# Nanobody substitutions against an actinomycete carrier domain

The target is a carrier domain-containing protein from Actinomycetes, possibly a single domain of it.

Target sequence: MPGTTTTDRARIVAEISAALHDVLDYDLPELTEDSRLFDELGLDSTGVFEMLMRLEESLDIEFDTDSLEMAHFASVRSLTDFIAAESGARG

Starting nanobody, numbered sequentially rather than by an antibody scheme: QVQLVESGGGLVQPGGSLRLSCAASGRGIKFLPMNWVRQPPGKGLEWVSGINHDGSITTYADSVEGRFTIIRDNDKKMVYLQMTSLKTEDTAVYYCARTEGKRGELVYEGQGTQVTVSS

This is the structural model for those sequences.
């Protein structure tokens, strides 16, 4: 089975969506990969930290916070791409 | 998991200066708004100063504005409080705190550092 293909990506997207619902304090619109976390959904820097902690737990991974940048959290797609690249590099 | 350790407190005369340090370990403080809070003898916690994640915005309680400066260095995982023109009412244990949650709850976990302003 391809290890980091569509299945892994779909799980990453699902976990990002779940984390956004937990971190943000309102009823979110329908999320897509193009959803923008800061200017559309209202994520802030404290929310980024909380997203990081939740995603490490749900995906059972450890982020290198020195390599993380705010730009990685710009959209669901950009965060998914970053996580997928990290998972492939460890795998 | 961010662990915070305060230092730099001491005994100073009124009008003196001190620089408090807050060293973070673990994940660091790169994405976090950070704060100083203090507890005067026999009183509750009092917010002193705050700084956003990149240092572009700083805020101060009225009682310390113009005398205290909050500074951060994310690469070194440090937050500082530069205190000048110290007064006896500044006597307190000072804690470094992160902001958590949408409601902006302050979280402090260190032992604090004692500042005593006395002639």
């Amino acid at each position: 089975m391809p290890g980091t293909t569509t299945t892994d990506r779909a799980r990453i997207v699902a976990e990002i969506s779940a984390a956004l619902h937990d971190v943000l304090d309102y009823d979110l619109p329908e999320l897509t990969e193009d959803s923008r976390l800061f200017d559309e959904l209202g994520l802030d820097s404290t929310g980024v930290f909380e997203m990081l902690m939740r995603l490490e737990e749900s995906l059972d991974i450890e982020f290198d916070t020195d390599s993380l940048e705010m730009a990685h959290f710009a959209s669901v797609r950009s965060l998914t791409d970053f996580i997928a690249a990290e998972s492939g590099a460890r795998g | 998991q961010v662990q915070l350790v305060e230092s730099g407190g001491g005994l100073v005369q009124p009008g003196g200066s001190l620089r408090l340090s807050c060293a973070a370990s673990g994940r660091g403080i790169k994405f976090l708004p950070m704060n100083w809070v203090r507890q005067p003898p026999g009183k509750g916690l009092e917010w002193v100063s705050g700084i956003n994640h990149d240092g572009s915005i700083t805020t101060y309680a009225d009682s310390v504005e113009g005398r205290f400066t909050i500074i951060r260095d994310n690469d070194k995982k440090m937050v500082y409080l530069q205190m000048t023109s110290l007064k006896t009412e500044d006597t307190a244990v000072y804690y470094c705190a992160r902001t958590e949650g949408k409601r902006g709850e302050l979280v402090y976990e260190g032992q604090g550092t004692q500042v005593t302003v006395s002639s």

All structures and changes in binding described here are computed, not measured.

## The binder's CDR1 and its neighbouring loops

Step 1. Is the variant with R27Q and F31Q better, worse or the same as the starting design at binding the target?

Prediction: Worse. These CDR1 substitutions trade a positive charge and an aromatic ring for neutral amides. Neither design can be placed reliably on the target, so no contact explains the decline. The starting design remains the baseline, the best design so far.

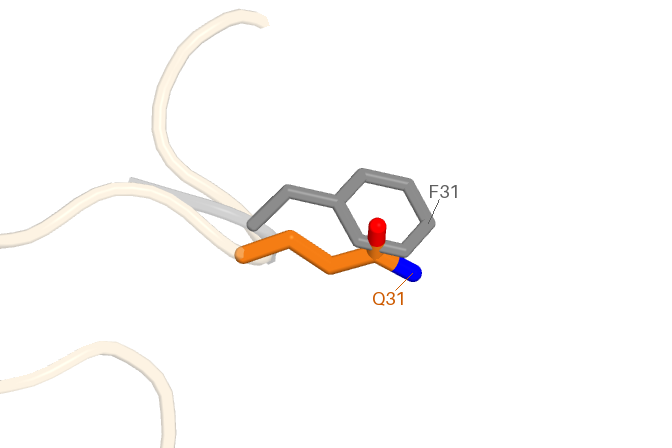
F31Q, with the old binder laid onto the new pose and no target residue near enough to draw; close-ups show old side chains in gray, new ones in orange and target residues in blue. Throughout, dashed lines are the polar contacts of just the one model drawn; the text counts only contacts that most of the models share.

Step 2. Is the variant with F31A and G101L expected to be a stronger binder?

Prediction: No, weaker. Binder position 31 shrinks to a methyl group, while a flexible CDR3 glycine gains a bulky side chain. The binding geometry is still uncertain, and either substitution could be responsible. Both are dropped.

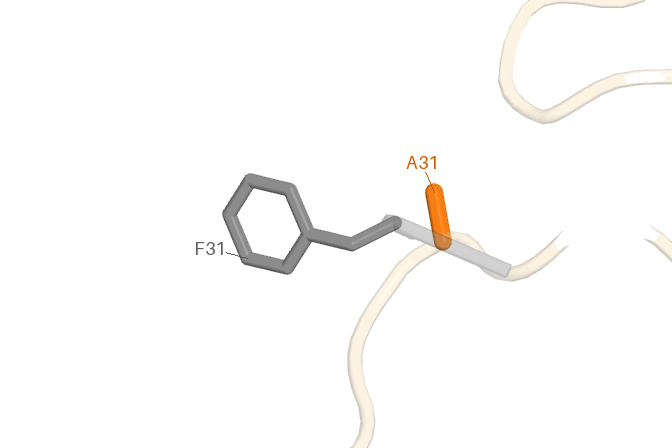
F31A, with the old binder laid onto the new pose and no target residue close enough to show.

Step 3. Does K30W push the binder's predicted affinity up or down?

Prediction: Down. A large aromatic ring replaces a flexible, charged side chain in CDR1. The added hydrophobic surface does not settle the nanobody on a definite site, and the cause of the loss is unclear. The baseline keeps K30.

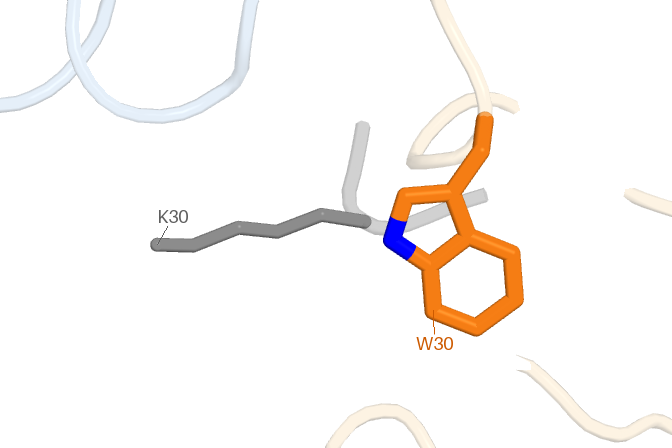
K30W, with the old binder laid onto the new pose and no target residue within drawing range.

Step 4. Is the variant with F31P and L32Q predicted to be the better binder here?

Prediction: No, worse. Proline constrains the CDR1 backbone, and glutamine makes the next position polar. There are no dependable contacts to compare. Losing binder F31 again accompanies a decline, but again alongside another substitution. The baseline stands.

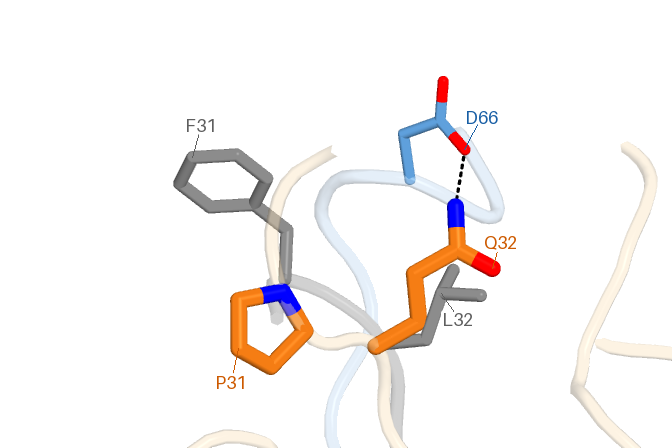
F31P and L32Q near target D66, with the old binder laid onto the new pose.

Step 5. Is the computed effect of G28E with F31Y on affinity enhancing, neutral or detrimental?

Prediction: Detrimental. Binder position 31 keeps its ring and gains a hydroxyl, while position 28 acquires a negative charge. Both groups would be costly to bury without polar partners, but the placement is too uncertain to support that explanation. Neither is kept.

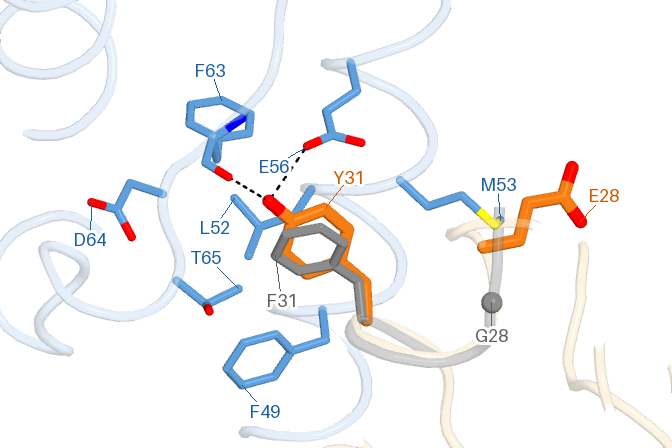
G28E and F31Y with target residues including F49, L52, M53, E56 and F63, with the old binder laid onto the new pose.

Step 6. Does T58K disrupt the binder's association with the target?

Prediction: No, association is about the same. A long, positive side chain replaces a small polar one at the end of CDR2. The interface is unresolved with either residue, and the baseline retains T58.

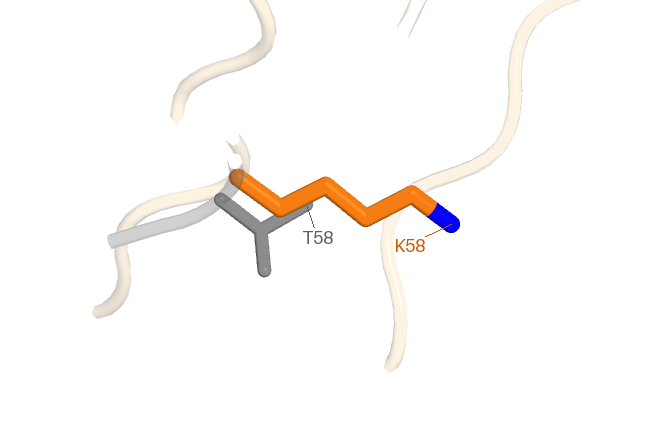
T58K, with no target residue close enough to be drawn.

Step 7. Compared with the baseline, is the variant with P33D and K102S better, worse or the same?

Prediction: Better. The nanobody now takes a well-defined position, with its D33, at the end of CDR1, hydrogen bonding to target S45. Binder S102 in CDR3 makes no consistent contact, although removing lysine's bulk or charge may help. The two effects cannot be separated, and both substitutions enter the baseline.

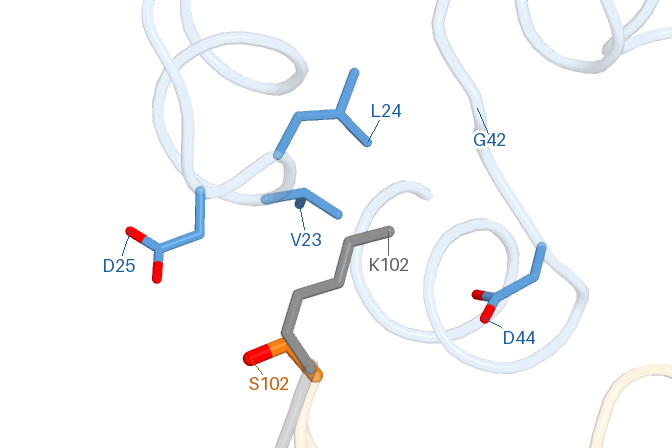
K102S with target V23, L24, D25, G42 and D44.

## CDR1 and the target surface around F49

Step 8. Is the G28F variant expected to be a stronger binder?

Prediction: Yes, stronger. The binder's glycine only grazes target F49, L52 and T65. Phenylalanine rests against these and also reaches target M53, E56, F63 and L68. Covering this largely hydrophobic patch probably outweighs the losses nearby: binder R27 no longer lies against target T65, and binder K30 gives up its salt bridge to target E69. G28F is carried forward.

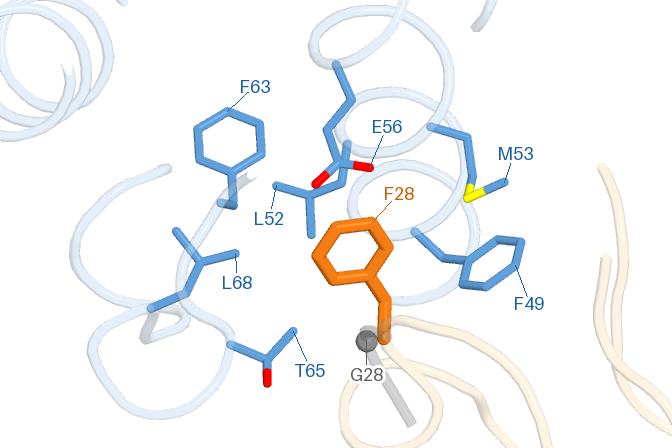
G28F among target F49, L52, M53, E56, F63, T65 and L68.

Step 9. Do F28W and D33R together move predicted affinity up or down?

Prediction: Down, by a lot. In the baseline, binder F28 occupies the hydrophobic patch and binder D33 hydrogen bonds to target S45, whereas the variant has no reliable placement. Tryptophan may be too large for the patch, or arginine too long for the space by target S45. Both are discarded.

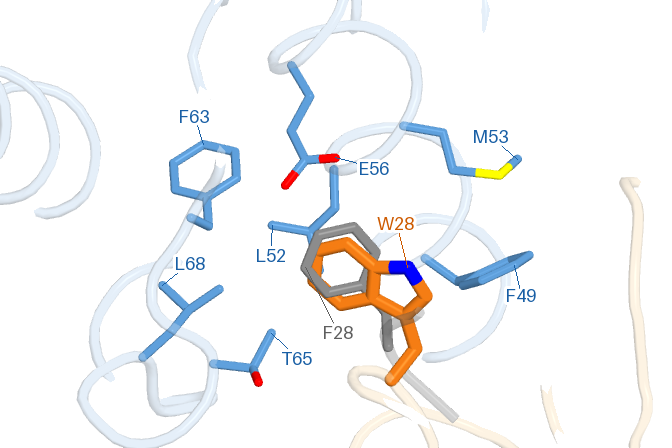
F28W with target F49, L52, M53, E56, F63, T65 and L68.

Step 10. Is the L32I variant predicted to bind better than the baseline?

Prediction: No, worse. Either side chain touches target F49, but with isoleucine, binder F28 loses contact with target L68. The hydrogen bonds from the binder's F31 backbone to target S45 and from binder T99 to target T46 also disappear. Branching closer to the backbone may nudge the loop out of position. L32 stays.

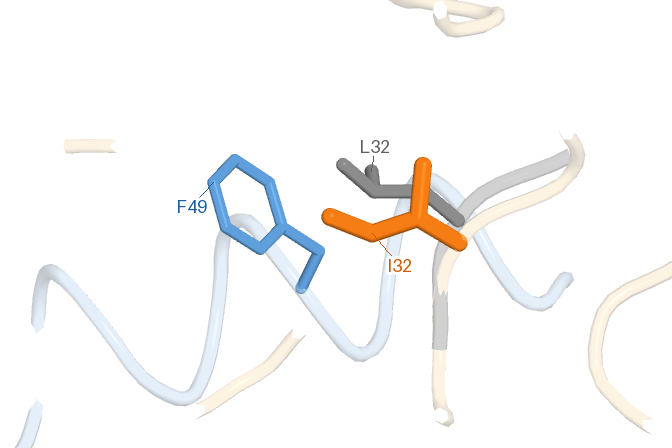
L32I beside target F49.

Step 11. How would you classify the modelled effect of R27N with L32H on affinity: enhancing, neutral or detrimental?

Prediction: Strongly detrimental. Binder R27 forms salt bridges with target E56 and E62 and a hydrogen bond to the backbone of target F63. Asparagine lacks that reach and charge, while histidine is a more polar partner than leucine for target F49. Either could explain why the variant has no clear binding geometry. The baseline is unchanged.

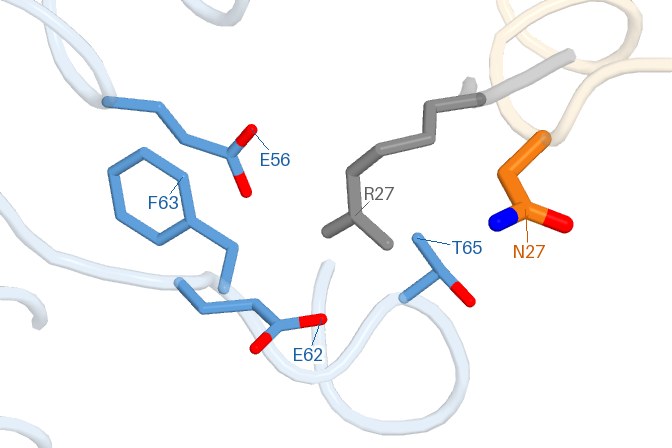
R27N with target E56, E62, F63 and T65, with the variant laid onto the earlier design's pose.

Step 12. Does combining L32I with D33T disrupt association with the target?

Prediction: Yes, severely. Binder L32 lies against target F49 and binder D33 bonds to target S45, but the variant cannot be positioned with confidence. L32I is already unfavorable alone, and the larger drop suggests that D33T adds to the cost, perhaps because adjacent beta-branched residues restrict the loop. Neither is adopted.

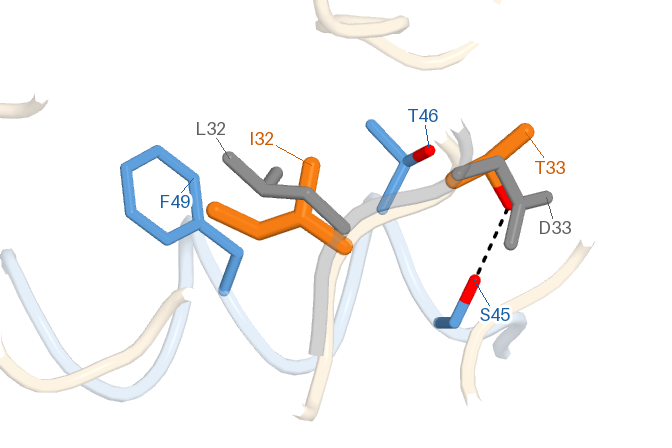
L32I and D33T with target S45, T46 and F49.

Step 13. Does the variant with R27Y and K30L bind better than, worse than or the same as the baseline?

Prediction: Far worse. Tyrosine cannot reproduce the salt bridges of binder R27. Binder K30 hydrogen bonds to the backbone of target T65 and L68 and leans on the latter, and leucine's side chain could offer only the nonpolar contact. The variant's placement becomes uncertain, plausibly for want of these polar anchors. The baseline keeps R27 and K30.

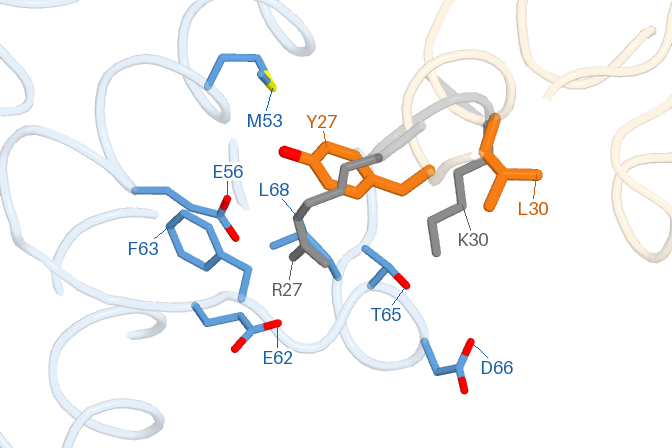
R27Y and K30L with target residues including E56, E62, F63, T65 and L68, with the variant laid onto the earlier design's pose.

## Around target S45, T46 and D25

Step 14. Is the variant with D33P and H53Y expected to bind more strongly?

Prediction: Yes, much more strongly. Binder position 33 returns to proline, exchanging a hydrogen bond to target S45 for close contact with target T46. In CDR2, Y53 meets target S45 and M70 as histidine does, though its larger ring may cover them better. Contact with target T65 passes from binder F28 to binder K30, which already bonds to its backbone.

A stiffer loop, a better-fitting ring or both could account for the gain. The aspartate from step 7 is evidently dispensable in this setting. Both substitutions join the baseline.

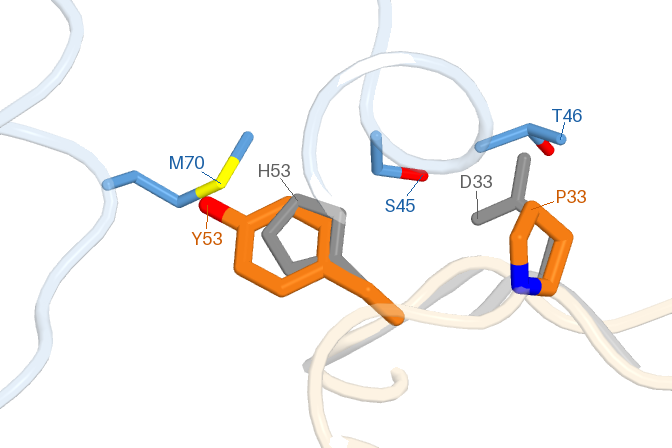
D33P and H53Y with target S45, T46 and M70.

Step 15. Which way do L32R and R103Q push predicted affinity, up or down?

Prediction: Sharply down. L32R puts a charge where the binder's leucine meets the ring of target F49. R103Q removes the CDR3 charge that pairs with target D25. Either is a plausible cause, but the variant yields no trustworthy arrangement to inspect. Both are rejected.

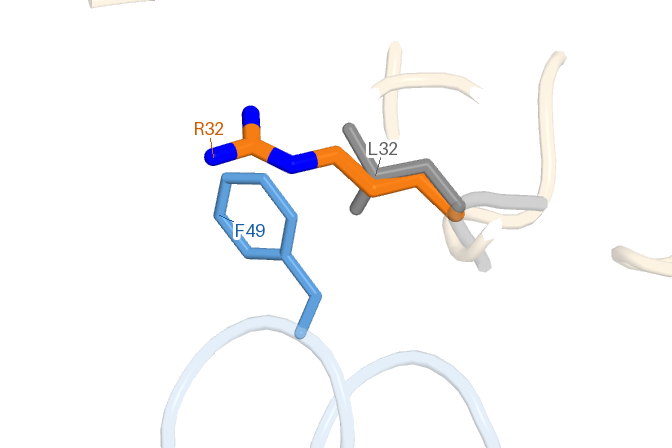
L32R beside target F49, with the variant laid onto the earlier design's pose.

## Along the target helix bearing F49 and E50

Step 16. Is the F28L variant predicted to be the better binder here?

Prediction: No, far worse. Leucine still touches target F49 and L52 but no longer reaches target M53, E56, F63 or L68. Binder K30 also loses its packing against target T65 and L68. New contacts from binder R27 to target E62 and binder L32 to target T46 do not compensate. The patch seems to need the breadth of a phenyl ring as well as hydrophobicity, and F28 stays.

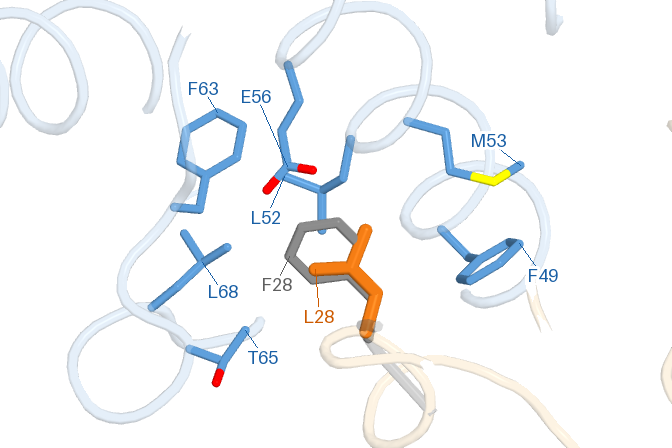
F28L with target F49, L52, M53, E56, F63, T65 and L68.

Step 17. Is G101I enhancing, neutral or detrimental for computed affinity?

Prediction: Detrimental. The backbone of binder G101 hydrogen bonds to target E50. Isoleucine instead presses against target V23, T46 and E50, and the hydrogen bond from binder T99 to target T46 is lost too. The added bulk probably keeps CDR3 from making these close polar contacts. The baseline retains glycine.

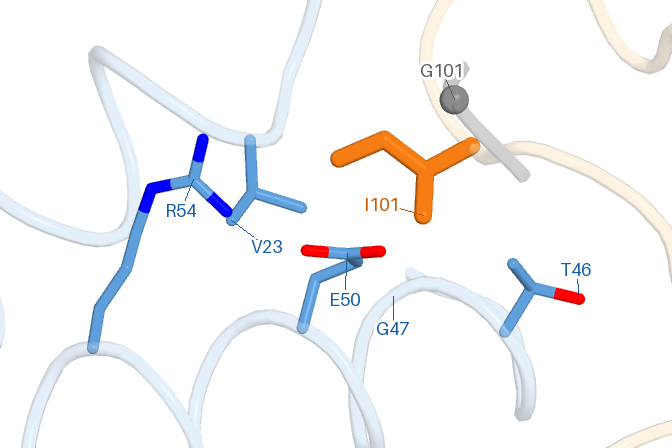
G101I with target V23, T46, G47, E50 and R54.

## The interface as a whole

The best design is the baseline from step 14. It differs from the start by G28F, H53Y and K102S, has a confidently modelled interface, and is predicted to bind far better.

Final sequence: QVQLVESGGGLVQPGGSLRLSCAASGRFIKFLPMNWVRQPPGKGLEWVSGINYDGSITTYADSVEGRFTIIRDNDKKMVYLQMTSLKTEDTAVYYCARTEGSRGELVYEGQGTQVTVSS

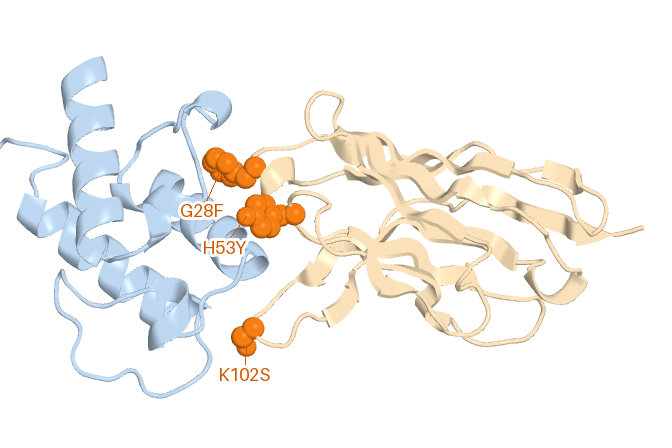
The whole final complex, with the target in pale blue, the binder in pale orange and side chains that differ from the start as orange spheres.

The predictions favor a binder whose CDR1 covers the target's hydrophobic surface. The clearest preference is phenylalanine at binder position 28, which outperforms both glycine and leucine. Binder F31 lies against target V48, L52, L68, E69 and M70 and bonds through its backbone to target S45, while binder L32 and V2 meet target F49. Binder P33 against target T46 and binder Y53 against target S45 and M70 are favored as a pair.

Around this core, the predictions favor long, positive binder side chains: R27 for target E56 and E62, K30 for the target backbone at T65 and L68, and R103 for target D25. Their individual importance is less certain, since none is substituted alone. In CDR3, the small T99 and G101 supply hydrogen bonds to target T46 and E50.

The single substitutions argue against a smaller side chain at binder position 28, beta branching at 32, bulk at 101 and, in the starting design, tryptophan at 30. The paired substitutions suggest, more tentatively, avoiding tryptophan or glutamate at 28, replacements for F31, polar or charged residues at 32, arginine or threonine at 33, and loss of the positive charges at 27, 30 and 103.